The target was a thioredoxin from Agaricomycetidae, one of a family of small proteins that catalyse disulfide exchange. The site lay mostly in loops around its Trp-Cys-Gly-Pro-Cys motif, where nonpolar side chains and exposed backbone were flanked by charged residues.

Target sequence: MVEKIESMEQFQKLINGDVPVVIDCYADWCGPCRTIAPIFAKLSDEFTQVKFYKLNIDEQQDISNKLQIRSIPAFFIFRKGNKIEELVGANPSALRVRIHRSLAGCPS

Starting minibinder, 93 residues: ESELEKTLKEFKKELRKLANSKAPPSTKIHGIVLILFPGGRLPIKKSKKSKSRYALLANIRSKSGFNVAVPAKTIEEMEERLEEALKLVFENQ

Co-folded model of the target and the binder:
């Protein structure tokens, strides 16, 4: 299940958690973002140990600036306040690899 | 000399021409497609929070299918962001 980030407070709480959180940064005008969105949703059903969120960069401009987003789609994985993975562009296989890699060192 | 540098030089030259076109213009250089959307020609309607933030949008598609969208407020900003995006394309081929 992919939930939506709707505030800076929510963002800060999510990235500081113990569970990896994957954030799909998108905009409504972005064709490649729409193309990868269903793949991101399928990954959320596959990787139930990871939290999946989406961020509209036009609606959350302060978060977008903080993340220094210059091209989209952009994917960030956070855990315990640290950015542990980053991917720019619609690349499903690279995205899967990064999500899988984010589980390294996680308690089962 | 490098394929990246030659491609970037060609895209910078084309960017200046494409920014003033009437239709969503595109070009293909070394198998990489650039589609440019000057501000009023976005593929979806601008609304509330998304309108008027950007004067230019570029969509870049590589030979391998790598695909990214790049927004910018000015042509100069687009040139800078395009260079970054092309590096990603060449690294992911």

All structures and binding outcomes described here were computed, and none was measured in an assay.

At the start, the binder's fourth strand ran across the site, with Asn67 and Ala69 making backbone hydrogen bonds to target Ala90 and Ile72, respectively. Binder Ile44, Tyr54, Leu57 and Pro71 gathered around target Trp29, while Glu80 and Glu84 on the second helix formed salt bridges with target Arg70. Each trial made replacements in the parent, meaning the best design up to that point.

Trial 1 made S50H+G65Y, and predicted binding strength was lower than for the parent. Binder Ser50, on the second strand, had made no lasting target contact, and Gly65, on the fourth, had only grazed target Ala90. The variant could not be placed on the target with confidence. Glycine allows backbone shapes that tyrosine disfavors, which may have mattered, but neither replacement was tested alone.

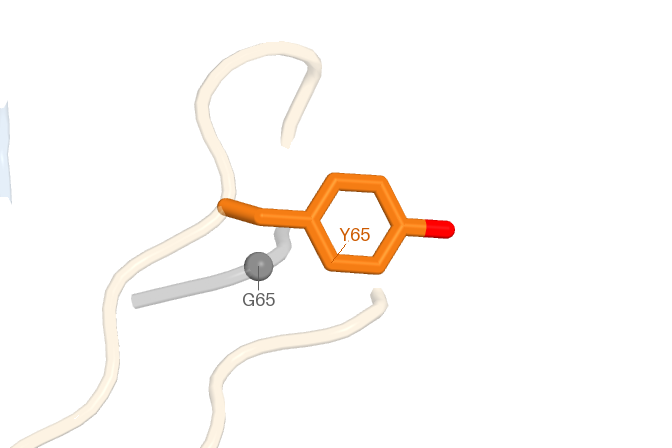
G65Y is shown with no target residue near enough to draw; close-ups use gray for the old side chain, orange for the new and blue for target residues. Each close-up shows one of several predicted models, with close polar atoms joined by dashes; the discussion ignores those that don't recur across predictions.

Trial 2, F66T+V68K, was a large loss for binding as I read the prediction. On the fourth strand, Phe66 had rested against target Val88, Gly89 and Asn91, and Val68 against target Ser71 and Gly89. No reliable bound arrangement emerged. Removing an aromatic ring and putting a charge into a close-packed position were both plausible causes.

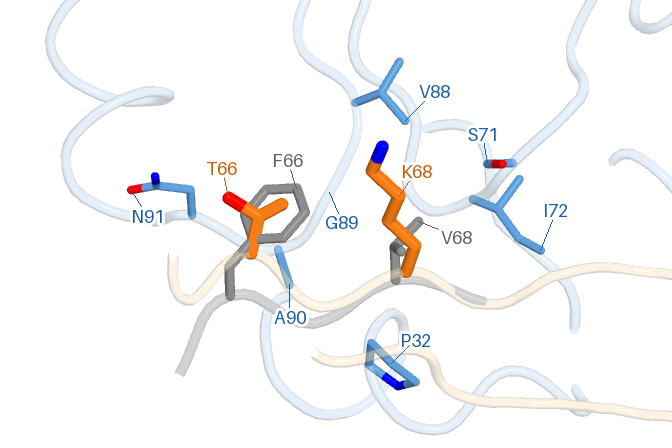
F66T+V68K is shown with target Ser71, Val88, Gly89 and Asn91.

Trial 3 made F66Q+V70N, by the model's reckoning a far weaker binder than the parent. The Phe66 ring was removed again, this time with Val70, which had lightly touched target Arg70 and Ser71. The binding geometry became uncertain. Amides are costly to take out of water without hydrogen-bond partners, so they may have suited this strand poorly.

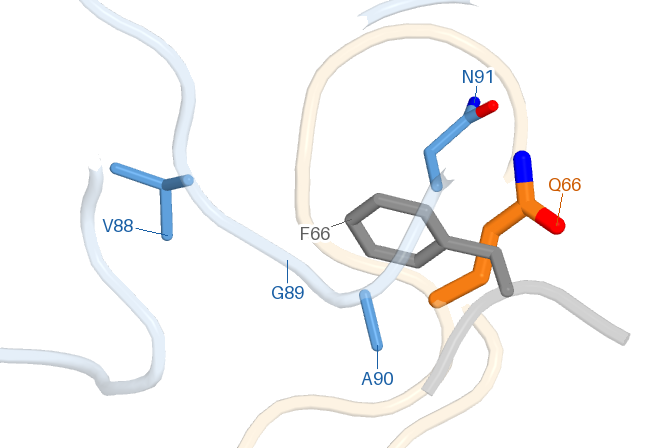
F66Q is shown with target Val88, Gly89, Ala90 and Asn91.

Carrying V70L alone in trial 4, the modelled complex appeared less stable than the parent's. Although binder Val70 had made only marginal contact, leucine left no dependable placement. Hydrophobicity was apparently not enough, and valine's compact, beta-branched shape, which favors strands, may have counted. The starting design remained the parent.

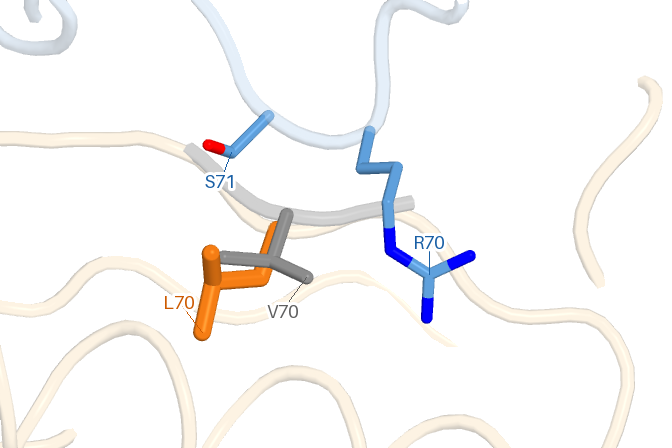
V70L is shown beside target Arg70 and Ser71.

Trial 5 made N67M+P71R, and predicted binding strength was far higher than for the parent. Binder Met67 kept asparagine's contact with target Pro32 and its backbone bond to Ala90, and added packing against Thr35 and Ala90. Further along the strand, Arg71 lay against target Trp29 as proline had, and also formed a salt bridge with target Asp58. Binder Val70 settled against target Ser71, while Ile44 and Tyr54 lost their packing with target Trp29, and Arg53 its packing with target Gln61. Wider nonpolar coverage and the new charge pair could both have contributed. The two replacements were carried forward together.

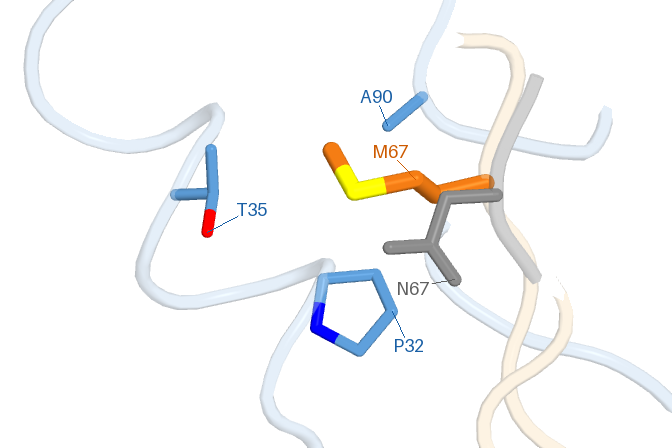
N67M is shown with target Pro32, Thr35 and Ala90.

Trial 6, N59T, was a gain for predicted binding as I saw it. This third-strand position lay against target Pro32 both before and after, so no new partner explained the result. Threonine's methyl group may have suited the proline ring better, or its preference for strands may have steadied the sheet. Thr59 joined the parent.

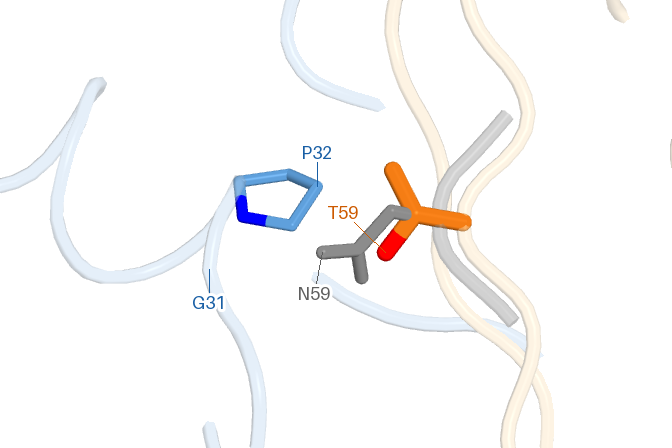
N59T is shown beside target Gly31 and Pro32.

Trial 7 made A69I+R71F, which the model reckoned a far weaker binder than the parent. Binder Ala69 had fitted against target Cys30 and Pro32 while bonding to the Ile72 backbone, and the variant had no trustworthy docking position. Isoleucine may have crowded that close approach, and phenylalanine could not reproduce Arg71's salt bridge with target Asp58.

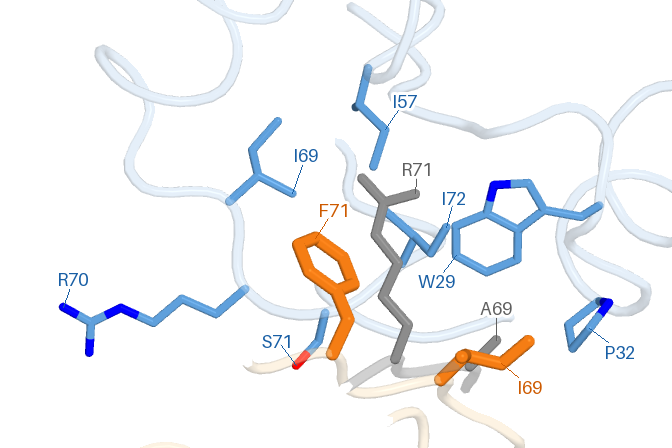
A69I+R71F is shown with target Trp29, Pro32, Ile72 and neighboring residues.

With L42F+R81Q in trial 8, the computed complex appeared less stable than the parent's. On the second strand, Phe42 met target Trp29 as leucine had. On the second helix, Arg81 had lain against target Arg70 despite their like charges, whereas Gln81 scarcely reached it. Lost packing may have outweighed any relief from repulsion, though the phenylalanine could also have been responsible.

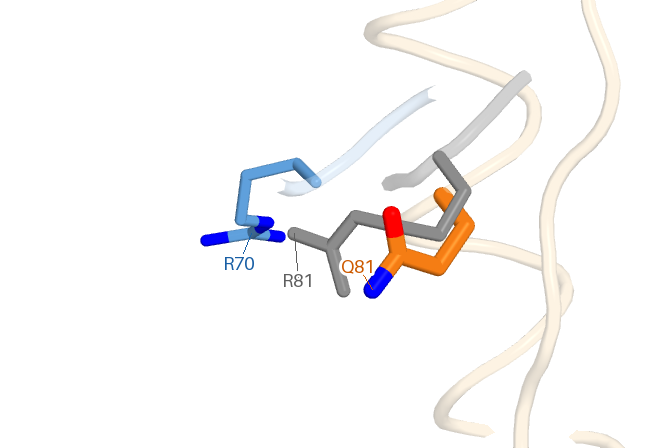
R81Q is shown beside target Arg70.

Trial 9 made K45V+M67Y, and predicted binding strength fell far below the parent's. Val45, on the second strand, lost lysine's faint contact with target Gln61. Tyr67 kept the backbone bond and the contact with target Pro32, and hydrogen-bonded to Thr35, but gave up methionine's packing against Thr35 and Ala90. Elsewhere, binder Glu84 gained packing with target Arg70, and binder Asn92 lost a hydrogen bond that the parent made to target Asn91. The new contacts apparently did not repay the losses.

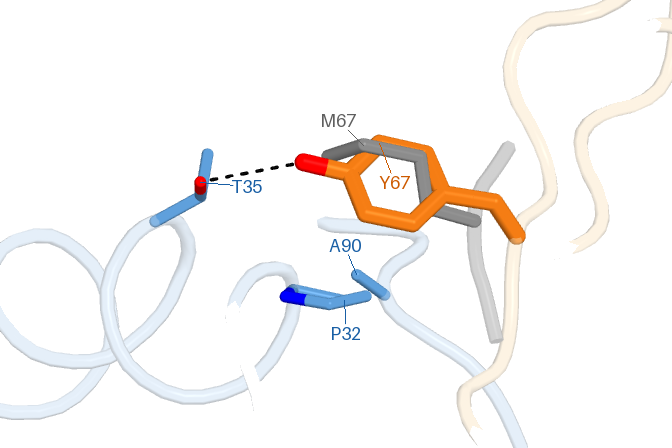
M67Y is shown with target Pro32, Thr35 and Ala90.

Trial 10, P43H+V68L, was to my eye a large loss for predicted binding. Binder position 43, on the second strand, held no steady target contact in either form. Leu68 traded valine's close fit against target Ser71 and Gly89 for glancing contacts, and the binder's Leu88 and Asn92 lost their respective contacts with target Val88 and Asn91. This suggested that leucine had disturbed the binder's seating, although the histidine could not be excluded.

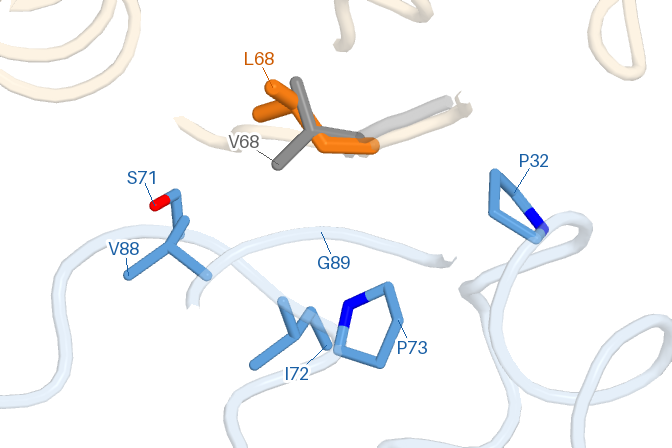
V68L is shown with target Pro32, Ser71, Ile72, Pro73 and Gly89.

Trial 11 made K45E, by the model's reckoning about as good a binder as the parent. Only the faint contact with target Gln61 disappeared. Tolerance of a charge reversal suggested that binder position 45 contributed little, and the parent stayed as it was.

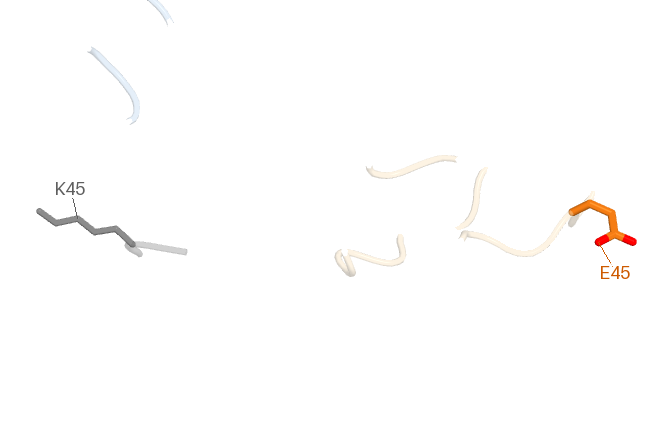
K45E is shown with the old binder overlaid on the new pose and no target residue near enough to draw.

Carrying I44L+K45P in trial 12, the modelled complex appeared about as stable as the parent's. These second-strand positions lost light touches with target Asp58 and Gln61, respectively, which seemed dispensable. Neither replacement was kept.

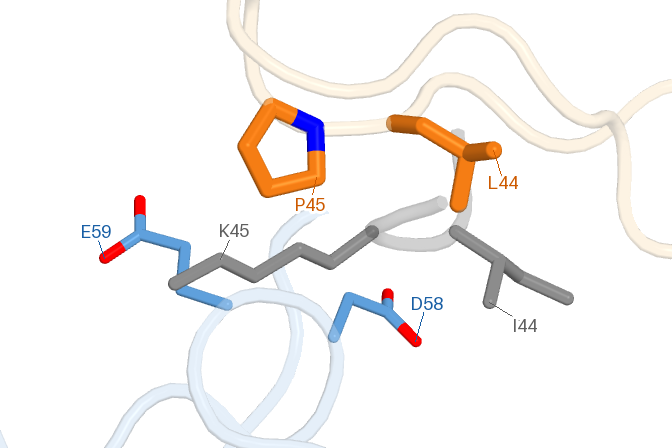
I44L+K45P is shown near target Asp58 and Glu59, with the old binder overlaid on the new pose.

Trial 13 made M67F+A69V, and computed binding strength was lower than for the parent. The backbone bonds at these positions survived. Phe67 reached target Pro73 but left Thr35, and Val69 added target Trp29 to alanine's contacts, while binder Thr59 came away from target Pro32. The bulkier pair may have found new contacts at the expense of a better overall fit.

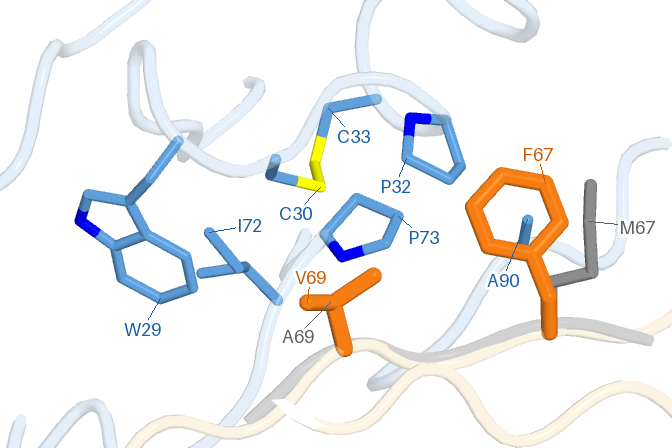
M67F+A69V is shown with target Trp29, Cys30, Pro32, Ile72, Pro73 and Ala90.

Trial 14, S47V, struck me as a non-event for predicted binding. Binder Ser47, on the second strand, had only brushed target Gln61, and valine found no lasting partner. It was not carried forward.

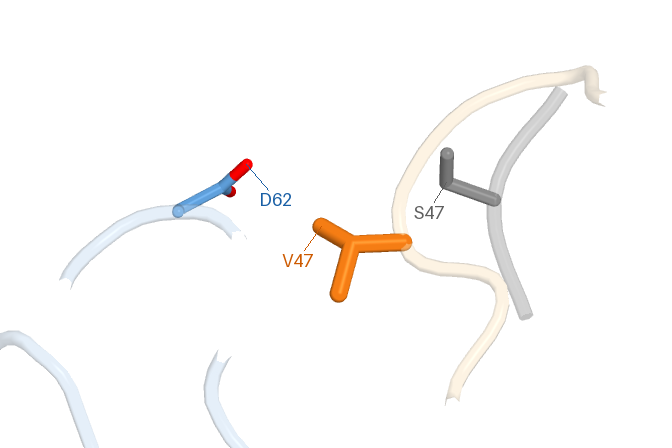
S47V is shown near target Asp62, with the old binder overlaid on the new pose.

Trial 15 made F66Y+V68K, which the model judged a far weaker binder than the parent. Both binder positions had packed around target Gly89, and the variant could not be positioned reliably. Since an aromatic ring remained at 66 this time, suspicion fell on burial of the lysine shared with trial 2, though the tyrosine hydroxyl was never tested separately.

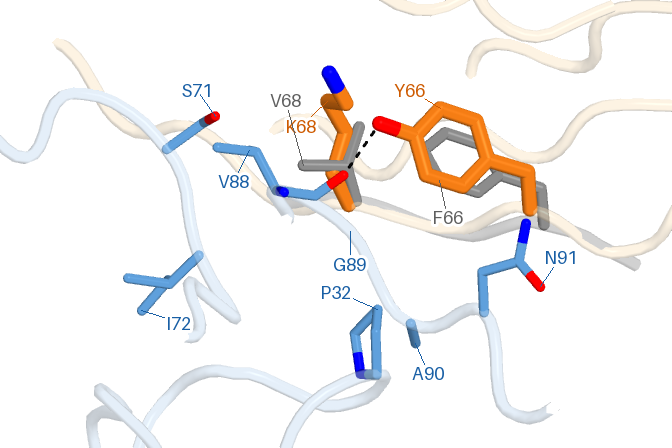
F66Y+V68K is shown with target Ser71, Val88, Gly89 and Asn91.

With K45M+M67Y in trial 16, the predicted complex appeared far less stable than the parent's. Met45 lost the slight touch with target Gln61, while Tyr67 retained methionine's contacts with target Pro32, Thr35 and Ala90, so the contacts did not explain the drop. Because position 45 had tolerated glutamate and proline, tyrosine was the likelier cause here and in trial 9. Its rigid ring may have fitted less well than a flexible chain.

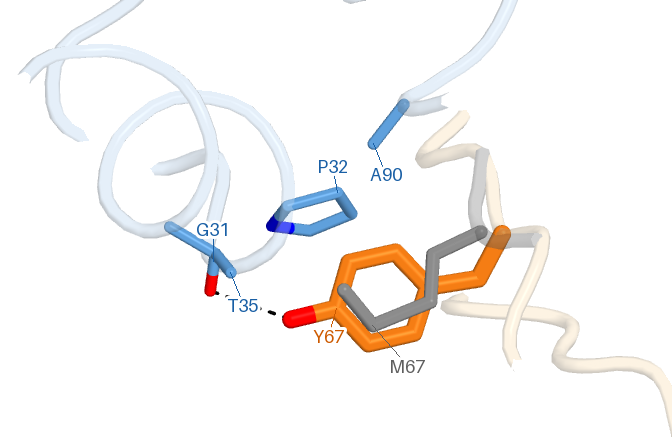
M67Y is shown with target Gly31, Pro32, Thr35 and Ala90.

Trial 17 made I44N+V68I, and predicted binding strength seemed lower than for the parent. Asn44 lost a marginal contact with target Asp58. Ile68 stayed against target Gly89 but exchanged Ser71 for Val88. Even one extra carbon may have shifted the fit, although the asparagine could have shared the cost.

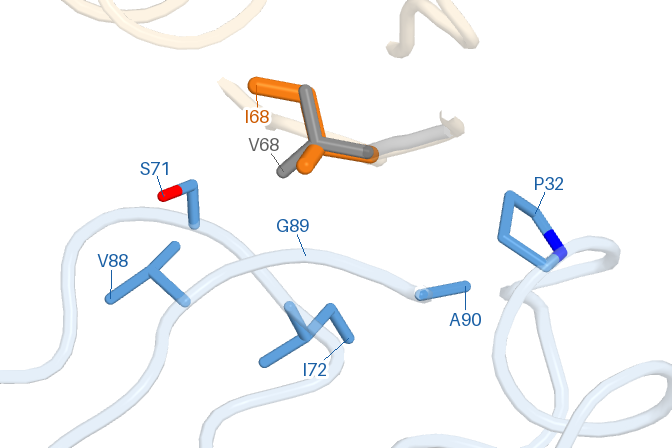
V68I is shown with target Ser71, Val88, Gly89 and neighboring residues.

Trial 18, V33A+P43K, was a gain for binding as I read the prediction. Neither binder position, 33 on the first strand or 43 on the second, held a steady target contact before or after, so contacts offered no explanation. An effect on the binder's own fold was possible. Both replacements were kept.

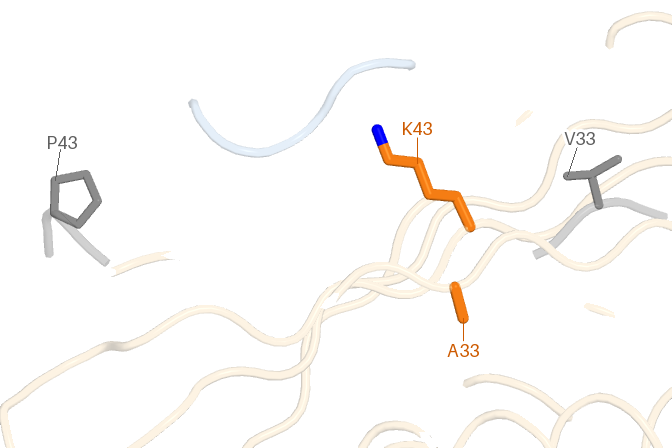
V33A+P43K is shown with the old binder overlaid on the new pose and no target residue near enough to draw.

The best design overall carried V33A+P43K+N59T+N67M+P71R. It was predicted to bind far better than the starting design, and its interface was modelled with confidence.

Final sequence: ESELEKTLKEFKKELRKLANSKAPPSTKIHGIALILFPGGRLKIKKSKKSKSRYALLATIRSKSGFMVAVRAKTIEEMEERLEEALKLVFENQ

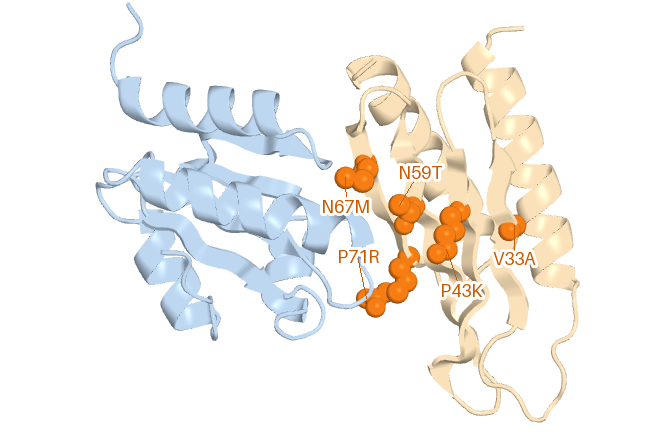
The whole final complex is shown with the target pale blue, the binder pale orange and the side chains that differ from the start as orange spheres.

The predictions favored a binder strand hydrogen-bonded to the backbone of target Ile72 and Ala90, with closely sized side chains along it. That meant aromatic Phe66 against target Val88, Gly89 and Asn91, flexible, nonpolar Met67 across target Pro32, Thr35 and Ala90, compact valines at 68 and 70, and small Ala69 against target Cys30 and Pro32. Binder Arg71, introduced together with Met67, offered both length to cover target Trp29 and charge to meet Asp58.

Around that strand, the favored design placed Leu57 on target Trp29, Thr59 on target Pro32, Leu88 on target Val88 and Asn92 by target Asn91, and surrounded target Arg70 with acidic Glu80 and Glu84 and the long side chain of Arg81. Binder positions 44, 45 and 47 tolerated some change without benefit. The predictions argued against leucine at 70 and, on the less certain evidence of paired replacements, against aromatic rings at 67, extra bulk at 68 or 69, lysine at 68, and polar replacements at 66 or 70.